Biochemist: The target is an antitoxin SocA-like Panacea domain-containing protein from Bacteroidales.

Target sequence: MLMNVMIVEIILFFCKKIKEGGNMNSIQKYRGLAIADYFVKKCIEQNIPVTNMSILKMIYFAHGFSYALRHKPLIKDPFLAWPWGPVEKHTYDCFKKYAANPITSISGETNDELIKIEKDKELCIFLDKFIPLAKASPFVLSDKSHVSGGPWDVTPAFKEIDEKIIQVYFSAKYGNE

Starting binder: MLPETFKEHVKQGKEYLKAMKKRNRERLEKATKENGNIPEEERKKYLKESNKAYDEGYEEFVKFVREQFGVDEDDL

The predicted pose of the binder on its target:
């Protein structure tokens, strides 16, 4: 039985509480694939099936909520306005071999970054809140990434979604709370 | 659901391109009606430039997908 919590309710768990635990003056960003590998690893460990489509949306939302709740970007790779929603090309390419089937292993291409992510306890606490999205319908996640006036919606088809638009949208909608 | 083949990527990409050009025209028409101050020449320039950007984006998309699936262009 899939988790029937609406995507908005899942996101609201994240919005109730984010408090910075330390003083960080430099910004560490990661490849989209490294964040995807973290999610794949956690999903496999928790026996949660996750697909390429779900991973692409999970990293997009994690990146957006990082602006809103951590006040800094997470992913250094661009997201493109593709037909199915925002897509980070390297993550798409890595996991396309699974088609619509569950992903069964991490890429193996980001081990250095994955180690850094796993050592950052605050980041892991933040990222872990997105694991339940793997249980949501991929179509519901895609629909939420297509919201009217949102970053994908206002970006010309196939073009890179401007990072400033992602930052402003997520910070205005989910930040300051 | 993500497509599994190069041909299906191209098909859905073309449908998306067509739909987004249509939506872009409709949004411009709505904005013009609501504002009334947008000169016809500026509207024509916007459509020309945006249609070109959409076409370029589609071409980049097809190129990327072809490279990733290793498909001969003759299958188009």

Structural biologist: Every structure and binding change here is computed, not measured.

Biochemist: The binder's Y58 rests on target F158, while A53 and E60 graze target K159. Do A53R, Y58F and E60K raise binding?

Structural biologist: They don't; they lower predicted binding. No reliable pose emerges, though new positive charges near that lysine may repel it. The starting binder remains the template, our best so far.

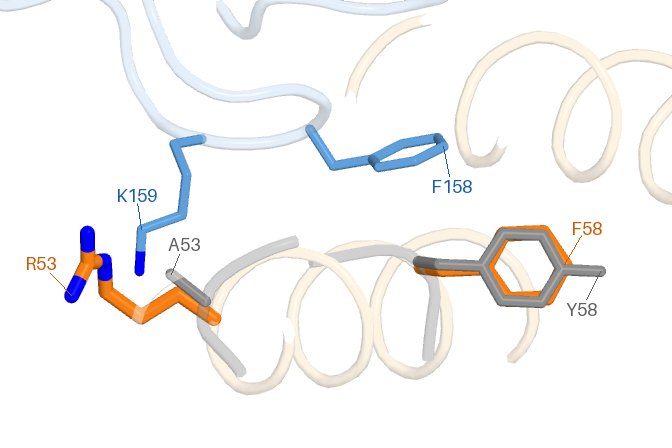
Binder Y58F and A53R near target F158 and K159, with old side chains gray, new ones orange and target residues blue. In every panel, a dashed line is a polar contact in that particular model; the text counts only contacts that most of the models share.

Biochemist: Binder Y16 hydrogen-bonds to target A81's backbone amid W82, P83, W152, A157 and F158. F64 meets target W82, K89 and Y92; K30 has no steady partner. How would Y16F, K30E and F64W fare?

Structural biologist: Likely better, so this becomes the template. F16 gives up the hydrogen bond but keeps the packing, and W64 also reaches target D93. The larger ring may help, though no mutation is tested alone.

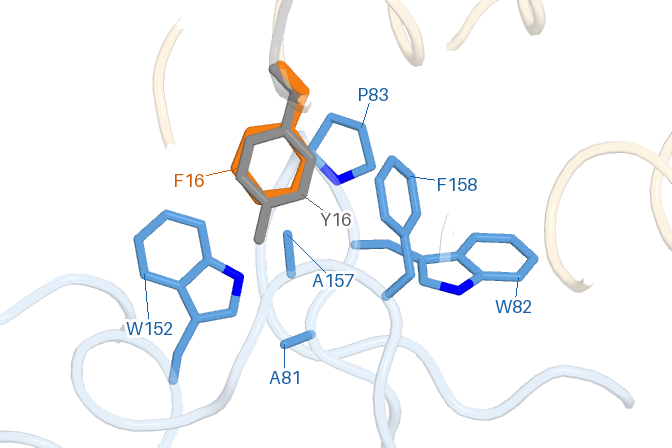
Y16F among target A81, W82, P83, W152, A157 and F158.

Biochemist: Binder L2 lies against target N52, M53, W84 and Y92, Q12 hydrogen-bonds to W84, and Y58 touches F158. Would L2T, Q12V and Y58M grip more firmly?

Structural biologist: No, less firmly, by prediction. V12 touches target P83 and W84 without the hydrogen bond, and M58 keeps F158. T2 loses steady contact, probably being too small and polar.

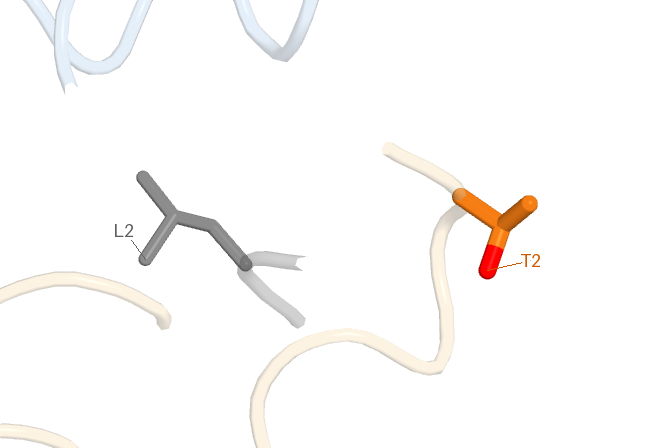
Close-up of binder L2T.

Biochemist: Binder W64 covers target W82, K89, Y92 and D93, L2 sits by M53, and A53 brushes K159. Do L2I, A53W and W64N improve binding?

Structural biologist: No, predicted binding drops sharply, leaving no dependable pose. Asparagine plausibly cannot replace tryptophan's broad surface.

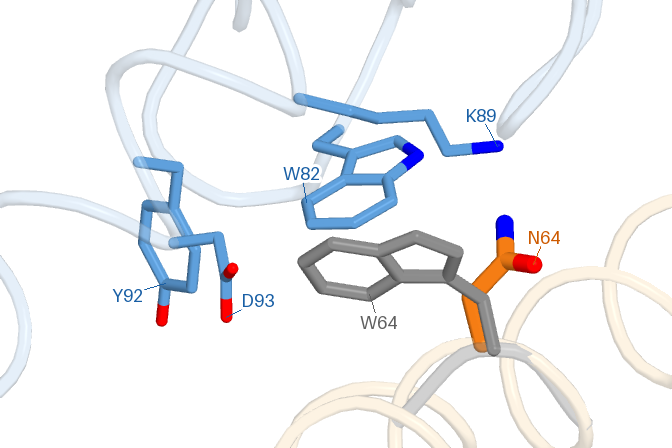
W64N beside target W82, K89, Y92 and D93.

Biochemist: Binder M1 skims target M53, W84 and A100, F16 fills the pocket by W152, and F61 contacts W82, W84 and F158. How would M1I, F16E and F61M compare?

Structural biologist: Likely far worse than the template. The pose is uncertain, but removing two rings and putting charge among hydrophobic residues could explain it.

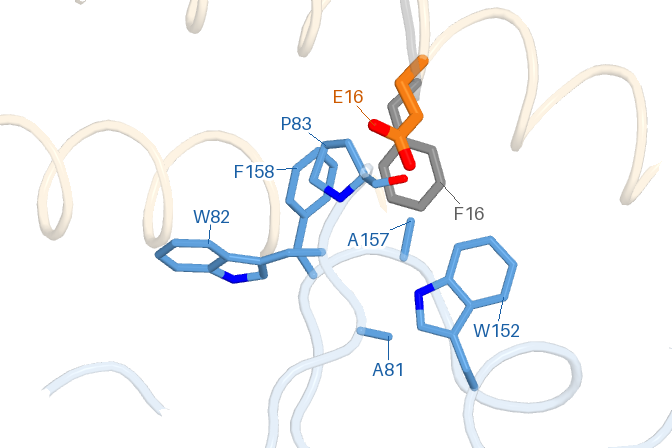
F16E among target A81, W82, P83, W152, A157 and F158.

Biochemist: Binder M20 touches target A157, Y54 touches P156 and A157, and Q68 makes a backbone hydrogen bond with K96. Would M20R, Y54W and Q68R hold tighter?

Structural biologist: Yes, tighter in the model, giving a new template. R20 hydrogen-bonds to the backbone of target W152 and T155, W54 rests on P156, and R68 forms a salt bridge with D93. Arginine's reach and charge probably suit these polar edges.

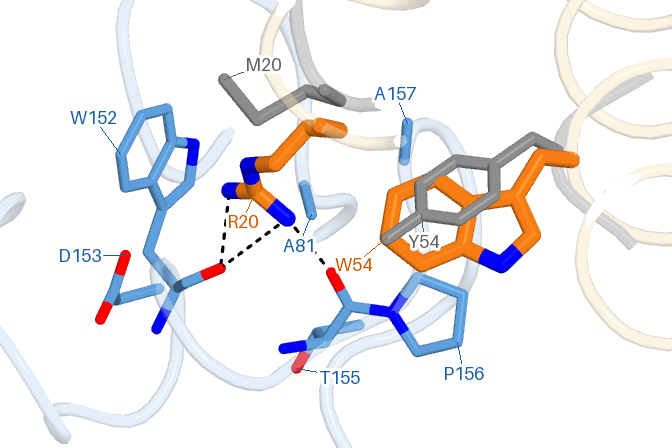
M20R and Y54W near target W152, D153, T155, P156 and A157.

Biochemist: Binder R27 pairs with target D153, while F16 and F61 both contact W82 and F158. Do F16V, R27Y and F61I strengthen binding?

Structural biologist: They don't; predicted binding falls steeply, with no trustworthy pose. Short, branched side chains may underfill the rings' space, and tyrosine cannot form a salt bridge.

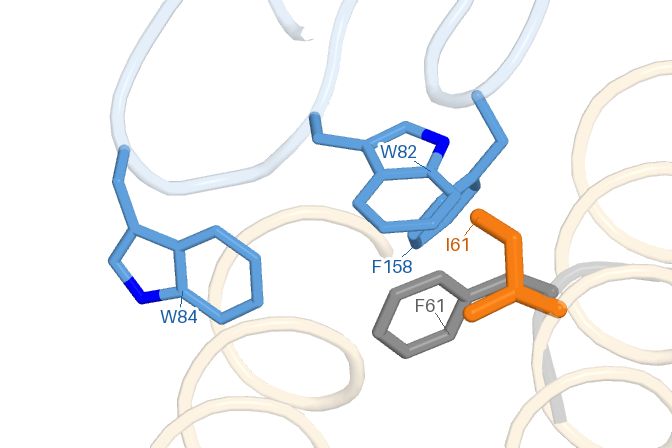
F61I beside target W82, W84 and F158.

Biochemist: Binder L2 meets target N52, M53, W84 and Y92, Q12 bonds to W84, and R23 to S148 and D153. Where would L2F, Q12W and R23M stand?

Structural biologist: Likely below the template. F2 loses target N52, W12 merely touches W84, and M23 hardly reaches D153. Binder R20 gains a salt bridge there but drops its backbone bonds. The added bulk apparently doesn't repay those losses.

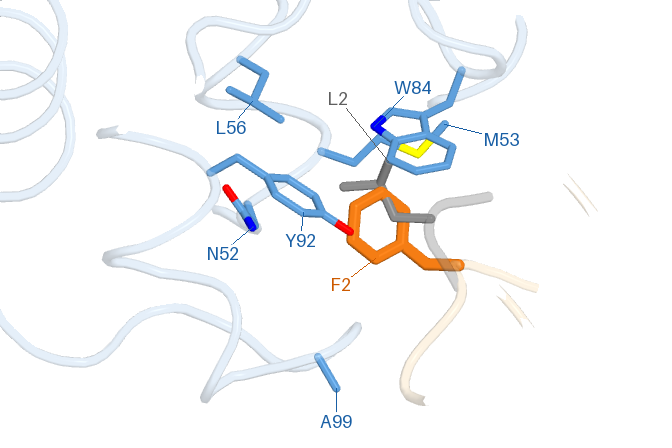
L2F near target N52, M53, L56, W84, Y92 and A99.

Biochemist: Binder F16 and F61 flank target W82 and F158, and W54 touches P156. Would F16Y, W54Y and F61V give a firmer hold?

Structural biologist: No, a much weaker predicted hold, without a credible pose. Both tyrosines were present in the starting binder, so suspicion falls on F61V.

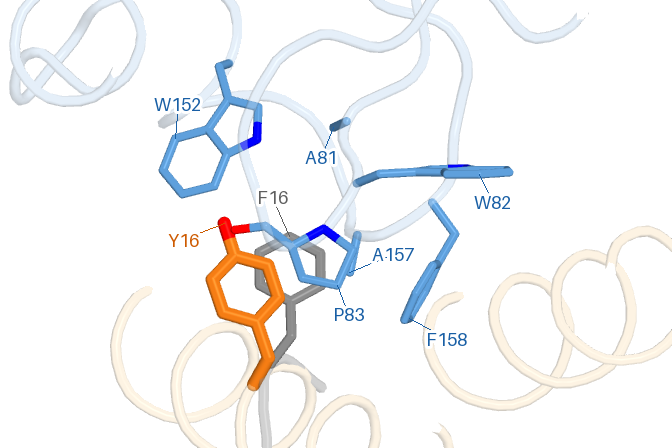
F16Y among target A81, W82, P83, W152, A157 and F158.

Biochemist: Binder R23 bonds to target S148 and D153, A53 grazes K159, and S50 has no steady partner. Do R23Q, S50T and A53S raise binding?

Structural biologist: They do in the prediction, and the template now carries them. Yet Q23 only brushes target D153, T50 and S53 add nothing, and R20 loses target W152. The contacts don't explain this gain.

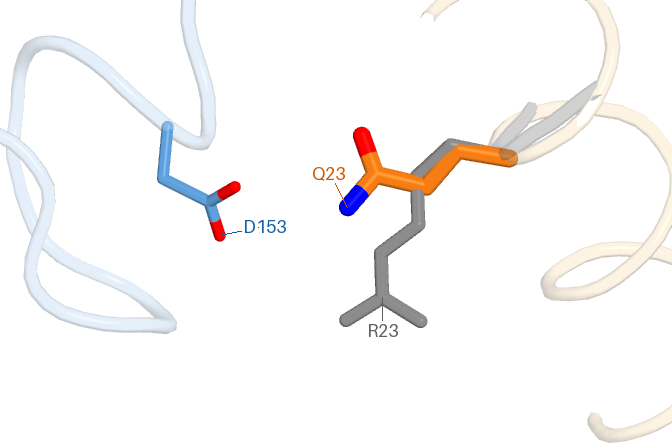
R23Q beside target D153.

Biochemist: Binder L17 touches target F158, R27 pairs with D153, and A31 has no lasting contact. How would L17I, R27Y and A31K do?

Structural biologist: Likely far worse. I17 keeps target F158, but Y27 and K31 find no steady partner and the binder shifts. The lost salt bridge may have anchored that end.

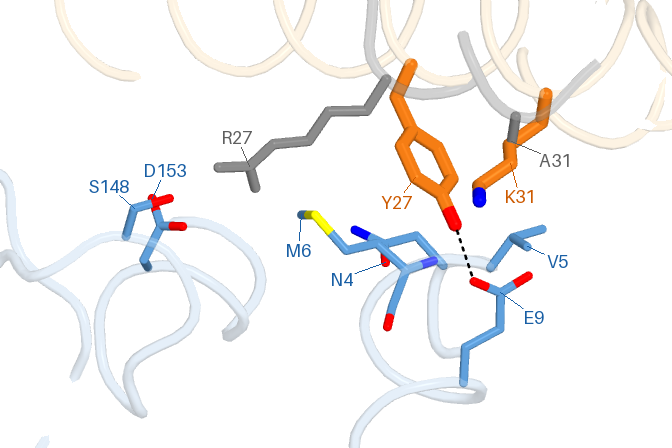
R27Y and A31K near target N4, V5, M6, E9, S148 and D153.

Biochemist: Binder R20 bonds to the backbone of target D153 and T155, R68 pairs with D93, and M1 skims M53. Would M1W, R20E and R68E bind more firmly?

Structural biologist: No, far less firmly, the model says, and it settles on no pose. Both glutamates would face aspartates, so repulsion is plausible.

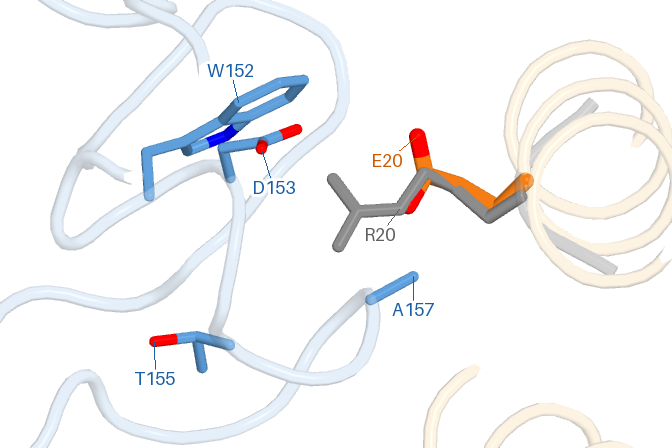
R20E near target W152, D153, T155 and A157.

Biochemist: Binder P3 rests on target W84; A31 and E34 lack steady contacts. Do P3I, A31N and E34Q help binding?

Structural biologist: They don't; predicted binding is much weaker. None of the new residues makes steady contact, and binder L2 leaves target N52, M53 and W84. Proline's rigidity may hold that loop in place.

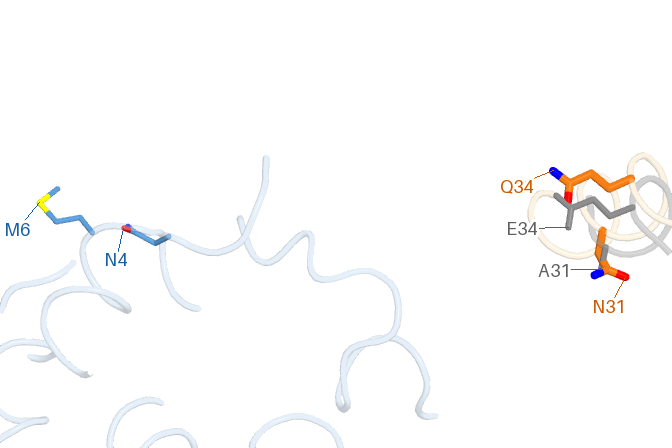
A31N and E34Q near target N4 and M6.

Biochemist: Binder E4 touches target A99, F16 occupies its pocket by W82, and E49 has no regular partner. How would E4R, F16R and E49Q fare?

Structural biologist: Likely much worse. R4 keeps target A99 and Q49 stays free, but R16 retains only P83 and W152. Charge probably suits this greasy pocket poorly.

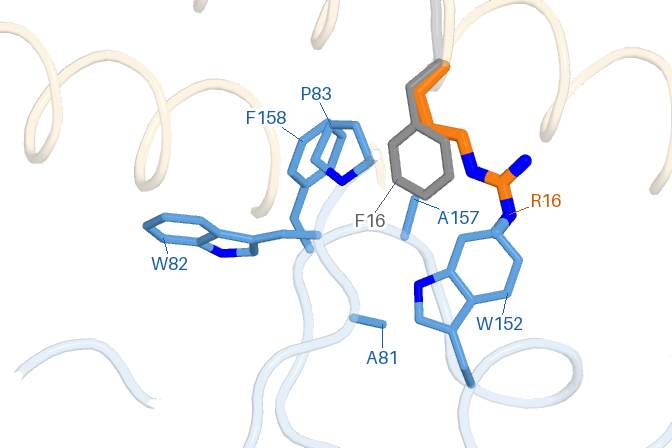
F16R among target A81, W82, P83, W152, A157 and F158.

Biochemist: Binder R27 pairs with target D153, while N24 and Y46 touch nothing consistently. Would N24A, R27T and Y46K tighten the grip?

Structural biologist: No, the predicted grip loosens. None makes steady contact, so the missing salt bridge is the likeliest cause.

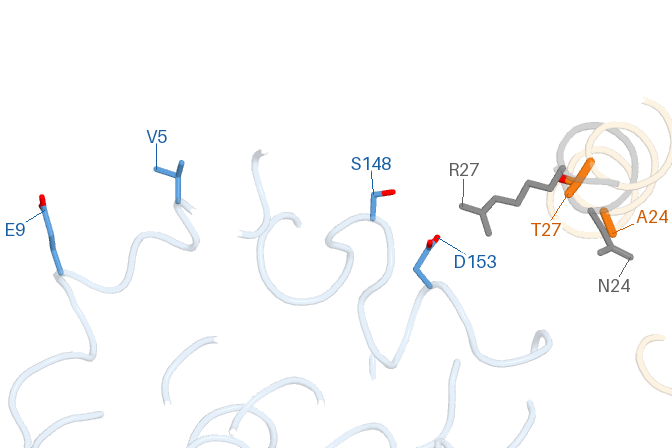
R27T and N24A near target V5, E9, S148 and D153.

Biochemist: Binder L2 lies by target N52 and M53, F16 sits in its pocket, and S53 brushes K159. Do L2Y, F16E and S53D increase binding?

Structural biologist: No, they greatly reduce predicted binding. Y2 trades target N52 for L56 and a hydrogen bond to K57. D53 still grazes target K159, which now pairs with binder E60. But E16 keeps only target P83 and W152, probably outweighing those gains.

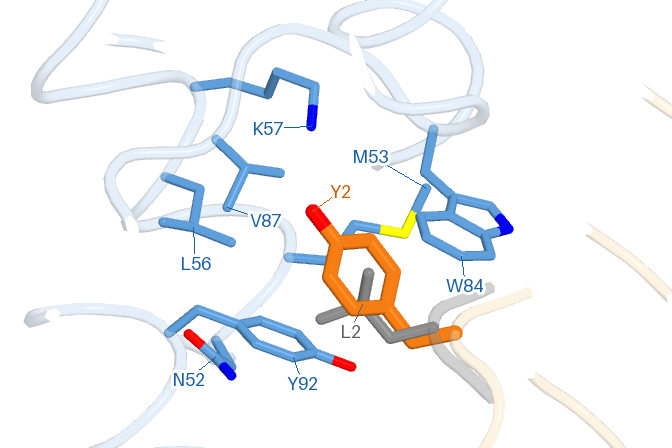
L2Y near target N52, M53, L56, K57, W84, V87 and Y92.

Biochemist: Which design is best overall?

Structural biologist: The one carrying Y16F, M20R, R23Q, K30E, S50T, A53S, Y54W, F64W and Q68R. It is predicted to bind far better than the start, with a confidently modelled interface.

Final binder: MLPETFKEHVKQGKEFLKARKKQNRERLEEATKENGNIPEEERKKYLKETNKSWDEGYEEFVKWVRERFGVDEDDL

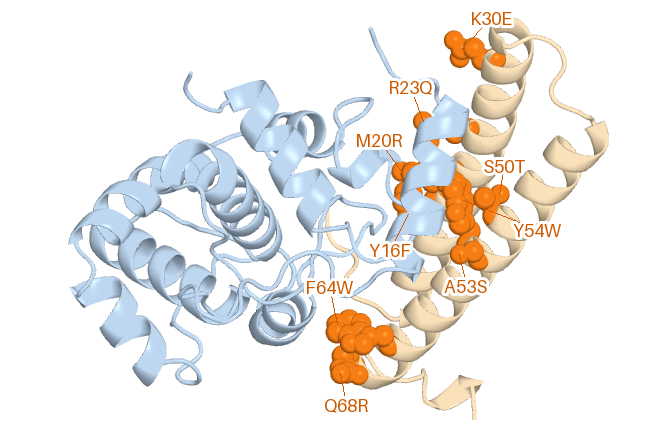
The final complex, target pale blue and binder pale orange, with side chains that differ from the start as orange spheres.

Biochemist: What does this target want from a binder?

Structural biologist: The predictions favor an aromatic core: binder F16, F61 and W64 around target W82, with L17 and Y58 on F158 and W54 on P156. Binder L2, P3, H9 and Q12 gather around target W84. At the edges they favor arginines: binder R20 for the backbone near target T155, R27 for D153 and R68 for D93.

They disfavor charge at binder position 16, smaller side chains at 16, 61 or 64, acids at 20 and 68, and replacing L2, P3 or R27. Since mutations always came in groups, each preference is an inference.